Side-chain substitutions in a minibinder against Tol-pal system-associated acyl-CoA thioesterase

The target was the Tol-pal system-associated acyl-CoA thioesterase from Gammaproteobacteria.

Target sequence: MATDSPFIWTVRVYYEDTDCGGVVYHTAYLRFMERARTEWLRKYGFEQDSLLRDNILFAVHSLEVQYHRPARFNDLLEVSVEIDCKTPASLTFAQKIQHSEFDSLLCSARVKVVCLSADRFRPCKMPASINKEIFGEY

Starting binder sequence: GSSQDVRGSAVFEINGKPVYAEFEAEVDDDEVDIKRLRYRYDGEYYSYDLEPSDDYPDDLFLMLVLWDVDLLLLDLKEEGSLGDYVYYRAR

A model of the two together, with the target as the first chain:
Amino acid sequence: MATDSPFIWTVRVYYEDTDCGGVVYHTAYLRFMERARTEWLRKYGFEQDSLLRDNILFAVHSLEVQYHRPARFNDLLEVSVEIDCKTPASLTFAQKIQHSEFDSLLCSARVKVVCLSADRFRPCKMPASINKEIFGEY
Amino acid sequence: GSSQDVRGSAVFEINGKPVYAEFEAEVDDDEVDIKRLRYRYDGEYYSYDLEPSDDYPDDLFLMLVLWDVDLLLLDLKEEGSLGDYVYYRAR
């Protein structure tokens, strides 16, 4: 099982993430969430470049996003990562982006990622090491 | 490993519409090798004979249908409920 509390990754909003008025582009939230998932995996000891050398990669299958309130330039955001559902070849993440200073929910999403064999670009079972280290499976 | 031949049909939902798929595949513990895929979507019919070495379909929608079949069969194999014939409907 994943940990009981969500993983949090902190992101600073830069001008590159915003429109000319300093409001974060809707696609920037998706990039923040992807970074958080990458760092979540790294925390368990899995580097994606190493996984790729072992013929494993993760790709987004589908996502659902709700935009609640805008983030602005120079905001400090907390991006959460929780596992909502796991199958042999997929993970569904529940992710939220909140303002670090205020308890203000800015964005929420459910993101389904698929474990692929890199050479075939087709779903395959996650490695035993991932099942063991992240989910405590034998 | 323990590979097995599977035939079946499934209904998936992609972009809010049903995809009616029929397939022939070989499934082992880790991977699915779809040999034949037919599907109906939005009133059109598509049919593919697939090579085991085909990695990147030219058609993004075909790729999504293949991924959904792959995921279904891997789930059923892990559950121990994968028979010679599969019928599945997404809810």

Every structure and every effect on binding described here was computed, not measured.

1. With the starting binder as the template, the substitutions leucine 66 to asparagine and leucine 71 to phenylalanine were together strongly disfavored by the calculation. In the template's helix, Leu71 had rested against target Ala89, Val114 and Pro123, while Leu66 only grazed target Arg122. The mutant could not be placed reliably on the target and was set aside. A rigid ring may have fitted that hydrophobic patch poorly, although neither substitution was tested alone.

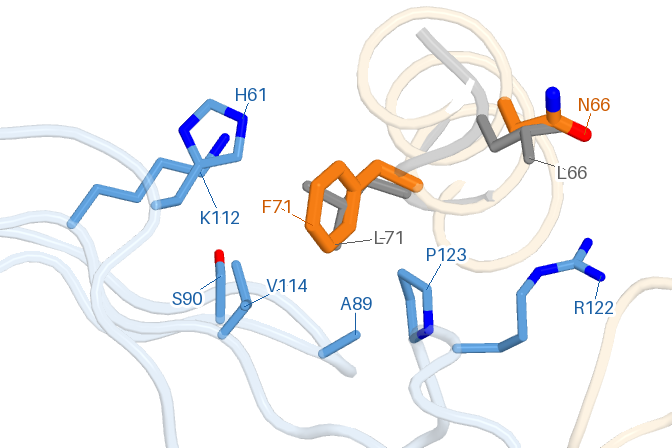
Leucine 71 to phenylalanine and leucine 66 to asparagine near target Ala89, Val114, Arg122 and Pro123, with old side chains gray, new ones orange and target residues blue. These views use one predicted model apiece and draw its polar contacts as dashes; the discussion ignores those that don't recur across predictions.

2. Aspartate 70 to asparagine was disfavored. The amide still lay against target Pro123, but the salt bridge from this helix position to target Arg122 disappeared. Since the side chains are similar in size, the missing negative charge was the likely cause. Binder Asp33 formed its own salt bridge with that arginine, apparently without making up the loss, and Asp70 was retained.

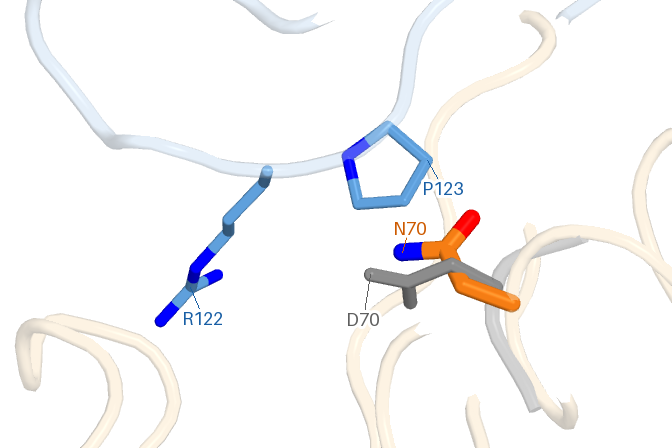
Aspartate 70 to asparagine, with target Arg122 and Pro123.

3. Combining glutamate 31 to glutamine with leucine 66 to glutamate made no appreciable difference to the calculation. Binder loop residue 31 stayed against target Arg120, exchanging a salt bridge for a hydrogen bond, which suggested that a neutral polar group could serve there. Binder Glu66, like the leucine, scarcely reached target Arg122. Neither substitution was kept.

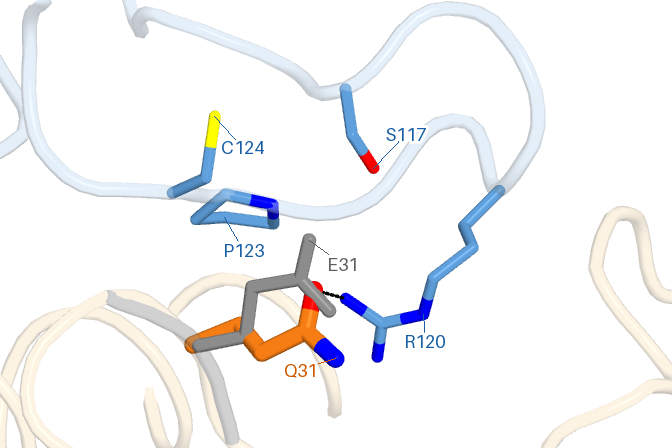
Glutamate 31 to glutamine, with target Ser117, Arg120, Pro123 and Cys124.

4. Leucine 74 to tyrosine was neither favored nor disfavored. From the binder helix, leucine had contacted target Pro123 and Cys124. Tyrosine preserved those contacts, reached target Lys125 and hydrogen-bonded to the Pro123 backbone. However, the salt bridges from binder Glu31 to target Arg120 and from binder Glu78 to target Lys125 were lost, perhaps cancelling the gains. The template stayed as it was.

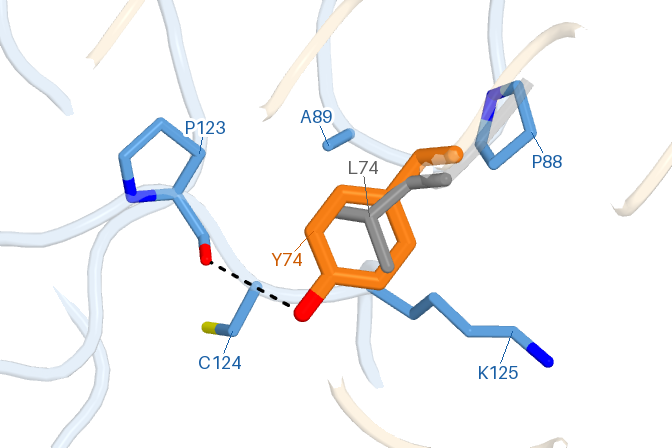
Leucine 74 to tyrosine, with target Pro123, Cys124 and Lys125.

5. When the substitution was leucine 74 to histidine, the calculation disfavored the mutant. Histidine also hydrogen-bonded to the backbone of target Pro123, but it gave up leucine's packing against Pro123 and Cys124. The hydrogen bond seemed an inadequate replacement for that close nonpolar contact, and leucine remained.

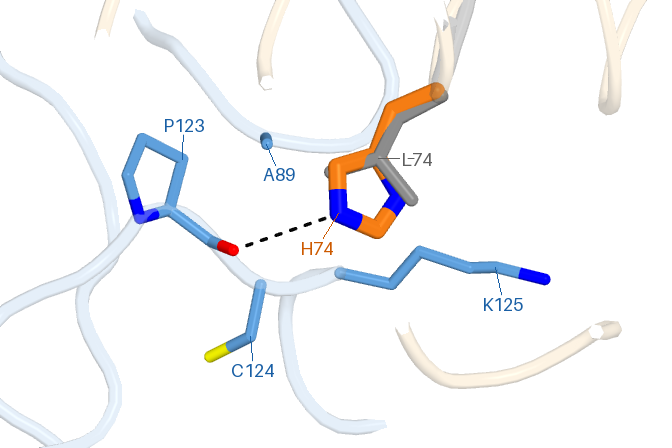
Leucine 74 to histidine, beside target Ala89, Pro123, Cys124 and Lys125.

6. Methionine 63 to glutamine proved neutral in the calculation and was not adopted. Both side chains lay against target Phe121 from the binder helix. Glutamine is more polar than methionine but similarly long and unbranched, so reach and flexibility may have mattered more here than the sulfur atom.

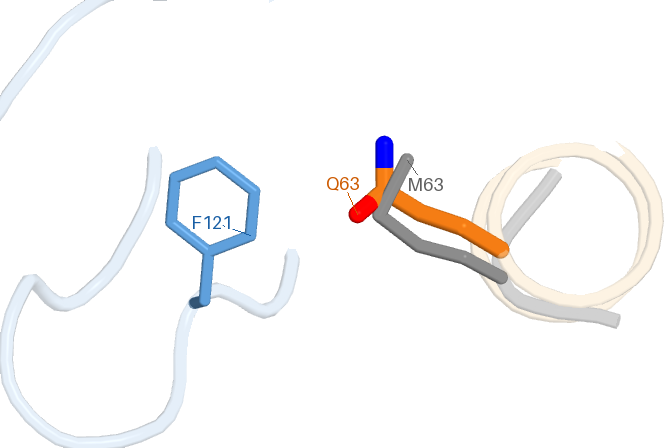
Methionine 63 to glutamine, with target Phe121.

7. The mutant carrying leucine 74 to phenylalanine was disfavored and discarded. Its ring maintained contact with target Pro123 and Cys124 and extended to Lys125, so the contacts alone did not explain the result. Comparison with tyrosine suggested that an aromatic ring carried some cost here, repaid only when it supplied both packing and a hydrogen bond.

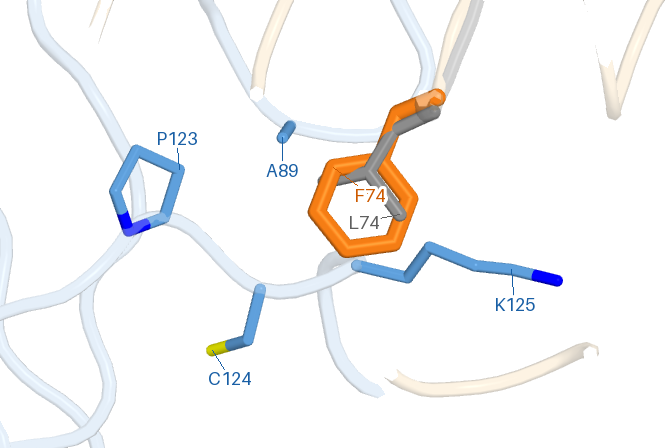
Leucine 74 to phenylalanine, beside target Ala89, Pro123, Cys124 and Lys125.

8. Isoleucine 34 to glutamate was paired with leucine 74 to isoleucine, and the calculation heavily disfavored the result. Ile34, in the binder's third strand, had only brushed target Arg122, whereas Leu74 had covered target Pro123 and Cys124. No dependable arrangement of the complex emerged, and the template was retained. A charge at position 34 might have disturbed the binder's fold, or the beta-branched isoleucine might have suited the helix poorly; the effects could not be separated.

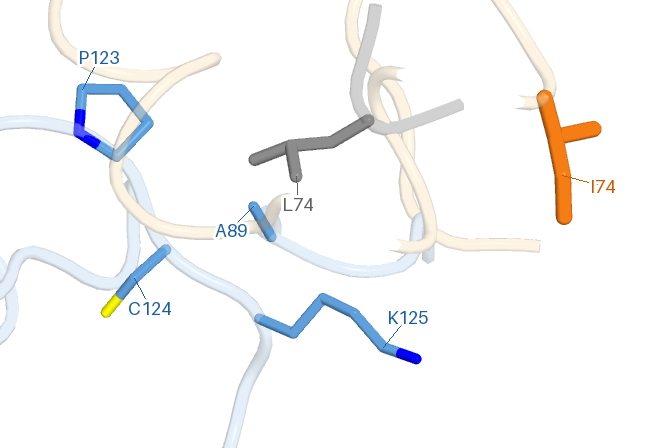
Leucine 74 to isoleucine, superimposed on the template's pose, with target Ala89, Pro123, Cys124 and Lys125.

9. Glutamate 79 to serine left predicted binding essentially unchanged. Neither residue made lasting contact with the target, consistent with a helix position outside the interface, where length and charge mattered little. Glu79 stayed in the template.

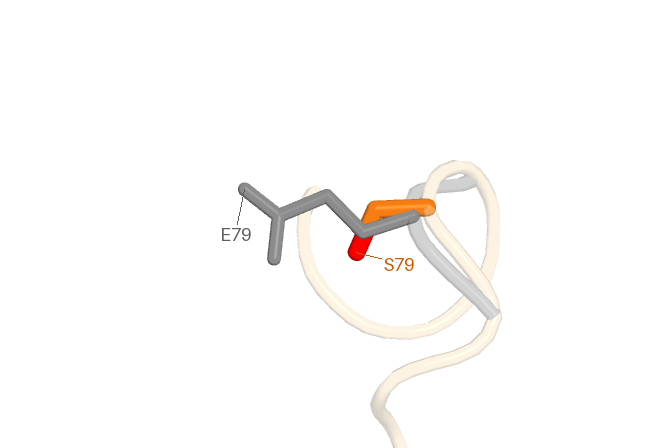
Glutamate 79 to serine, with no target residue near enough to be drawn.

10. Isoleucine 34 to phenylalanine, together with leucine 71 to glutamine, was strongly disfavored. The mutant's position on the target was uncertain, and it was dropped. Glutamine would have presented a polar amide to target Ala89, Val114 and Pro123, a plausible penalty where leucine had supplied hydrocarbon. Yet binder Ile34, despite its marginal contact with target Arg122, might have mattered to the fold, so the loss could not be assigned to position 71 alone.

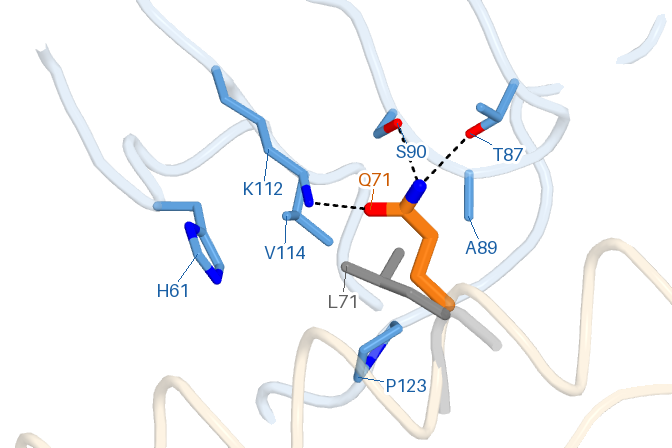
Leucine 71 to glutamine, with target residues including Ala89, Val114 and Pro123.

11. Aspartate 28 to glutamate and aspartate 75 to glutamate jointly had little computed effect. Each lengthened a side chain while preserving its charge. Binder loop residue 28 had no persistent target partner in either form, while helix residue 75 shifted from target Thr87 to Pro88, apparently an even exchange. Neither was carried forward.

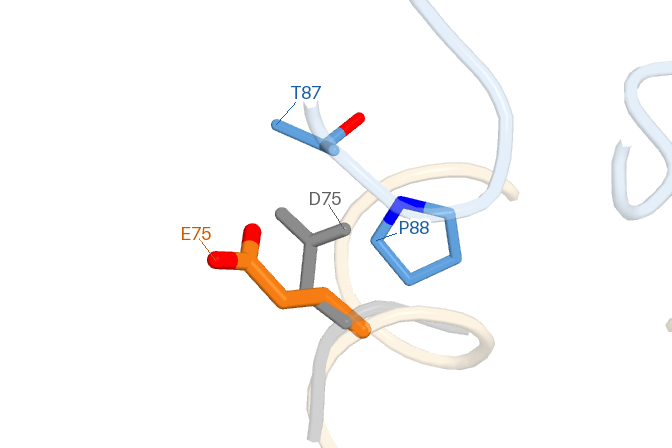
Aspartate 75 to glutamate, with target Thr87 and Pro88.

12. For leucine 66 to phenylalanine, the calculation showed no preference, and the template stood. The faint contact of this position with target Arg122 vanished, as did the salt bridge from binder Asp70. Elsewhere, binder Asp54 gained a backbone hydrogen bond to that arginine, binder Tyr56 settled against it, and binder Leu64 met target His61. These additions may have offset the lost salt bridge.

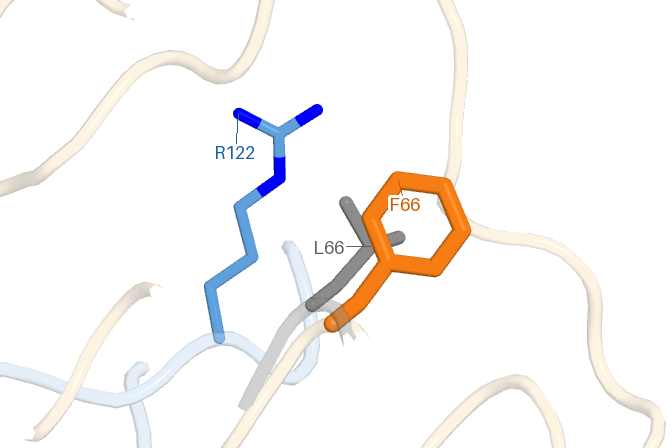
Leucine 66 to phenylalanine, with target Arg122.

13. A mutant with glutamate 31 to aspartate and leucine 74 to tyrosine came out about level with the template and was not kept. The shorter Asp31 no longer engaged target Arg120. Tyr74 again lay along target Pro123, Cys124 and Lys125 and hydrogen-bonded to the Pro123 backbone, while binder Glu78 lost its salt bridge to Lys125. The similar outcome with tyrosine alone suggested that residue 31 contributed little in this setting.

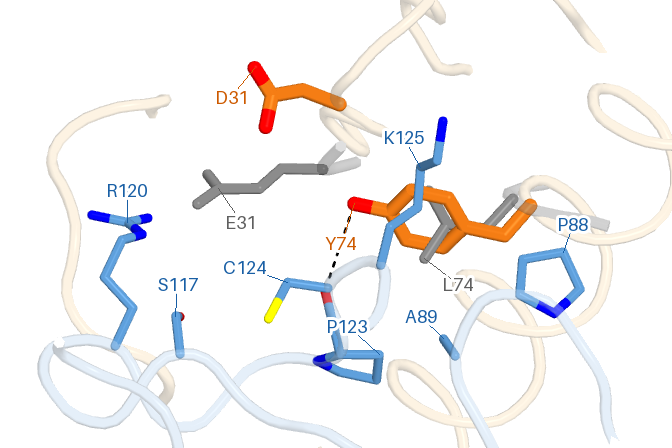
Leucine 74 to tyrosine and glutamate 31 to aspartate, with target Arg120, Pro123, Cys124 and Lys125.

14. Glutamate 31 to lysine plus tryptophan 67 to glutamate was disfavored by a wide margin. From the binder helix, Trp67 had spanned target His61, Leu116, Phe121 and Pro123 and hydrogen-bonded to the Phe121 backbone. The mutant yielded no trustworthy model of the complex and was rejected. Replacing a broad indole with a carboxylate probably removed central packing, but Lys31 also put a positive charge where glutamate had paired with target Arg120, and either could have contributed.

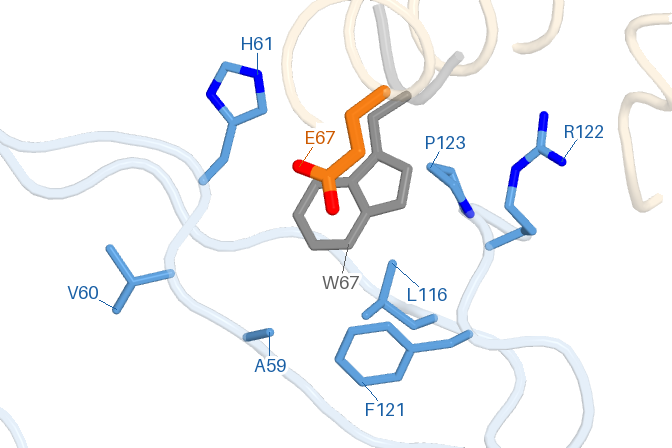
Tryptophan 67 to glutamate, with target residues including His61, Leu116, Phe121 and Pro123.

15. Aspartate 33 to threonine, made alongside glutamate 78 to glutamine, was neutral in the calculation. Binder strand residue 33 lost only a glancing contact with target Arg120. On the helix, Gln78 remained against target Pro88 and replaced the salt bridge to target Lys125 with a hydrogen bond, suggesting that the charge was dispensable. The template was unchanged.

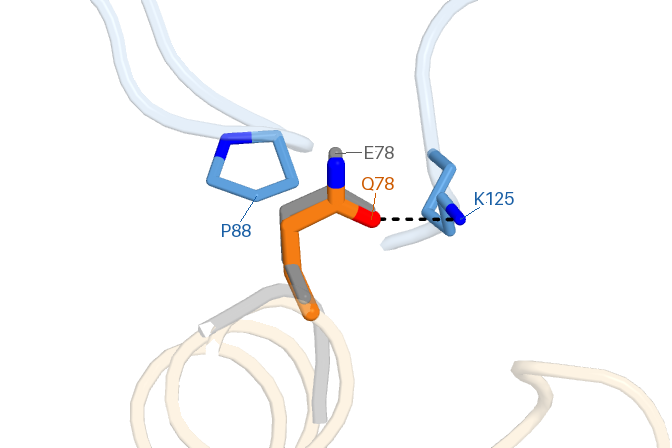
Glutamate 78 to glutamine, with target Pro88 and Lys125.

16. Aspartate 30 to tyrosine was favored by the calculation. This binder loop residue had held target Lys125 through a hydrogen bond between their backbones. Tyrosine preserved the bond and added packing against the same residue. An aromatic ring can lie along the methylene groups of lysine, and such added contact probably accounted for the gain. The mutant became the new template.

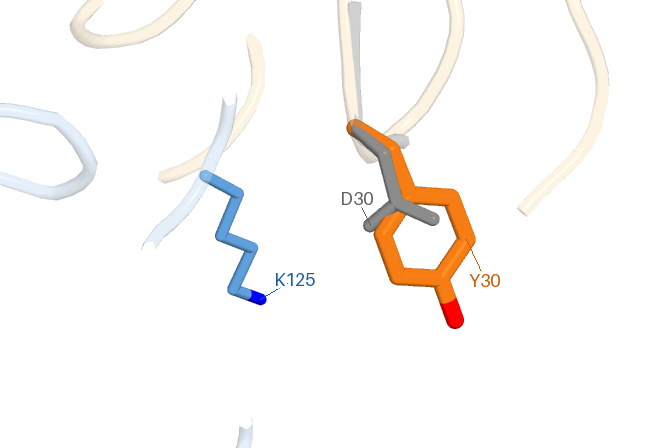
Aspartate 30 to tyrosine, with target Lys125.

17. On the Tyr30 template, aspartate 55 to proline and tyrosine 56 to proline were together favored, and both were kept. In that template's model, loop residue Asp55 had formed salt bridges with target Arg120 and Arg122, while Tyr56 had contacted target Asp119, Arg120 and Phe121 and hydrogen-bonded to the Asp119 backbone. Pro55 made no lasting target contact and Pro56 retained only Phe121, although binder Trp67 now reached target Val114. The diminished loop contacts did not explain the gain. The prolines may have stiffened the loop or let the helix sit more closely, but neither could be credited individually.

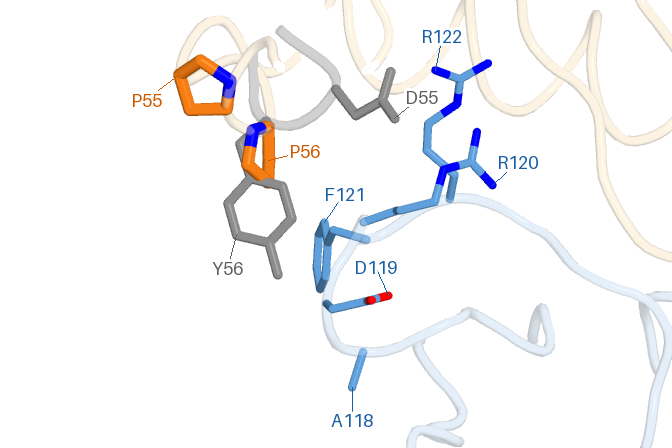
Tyrosine 56 to proline and aspartate 55 to proline, with target Asp119, Arg120, Phe121 and Arg122.

The best design combined aspartate 30 to tyrosine, aspartate 55 to proline and tyrosine 56 to proline, and the calculation strongly favored it over the starting binder. Its interface was predicted with confidence.

Final binder sequence: GSSQDVRGSAVFEINGKPVYAEFEAEVDDYEVDIKRLRYRYDGEYYSYDLEPSDPPPDDLFLMLVLWDVDLLLLDLKEEGSLGDYVYYRAR

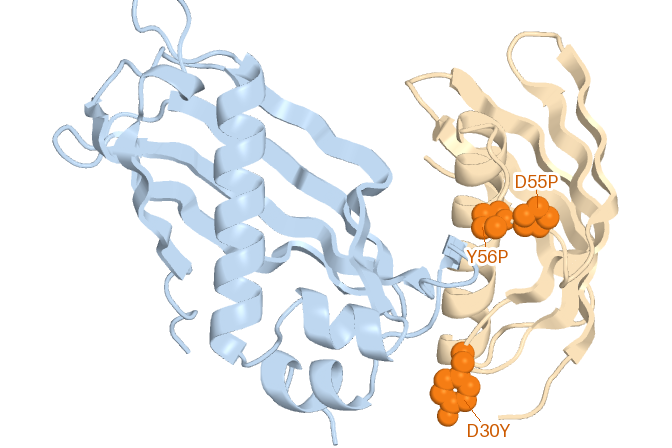
The whole final complex, with the target pale blue, the binder pale orange and the substituted side chains Tyr30, Pro55 and Pro56 as orange spheres.

For this target, the predictions favored a binder helix with a hydrophobic face bordered by polar groups. Trp67 covered target His61, Val114, Leu116, Phe121 and Pro123 and hydrogen-bonded to the Phe121 backbone. Beside it, Leu71 met target Ala89, Val114 and Pro123, and Leu74 met target Pro123 and Cys124. An acidic residue was preferred at binder position 70, opposite target Arg122, while binder Asp68, never varied, hydrogen-bonded to target His61. Glutamine was tolerated at binder positions 31, 63 and 78. The computed gains came from the loops: tyrosine at position 30 against target Lys125, and the proline pair at 55 and 56.

The predictions argued against neutralizing binder Asp70 and against histidine or phenylalanine at position 74, where tyrosine merely matched leucine. They also supported preserving binder Ile34, Trp67 and Leu71, since every mutant that altered one of them was strongly disfavored, although each of those mutants carried a second substitution.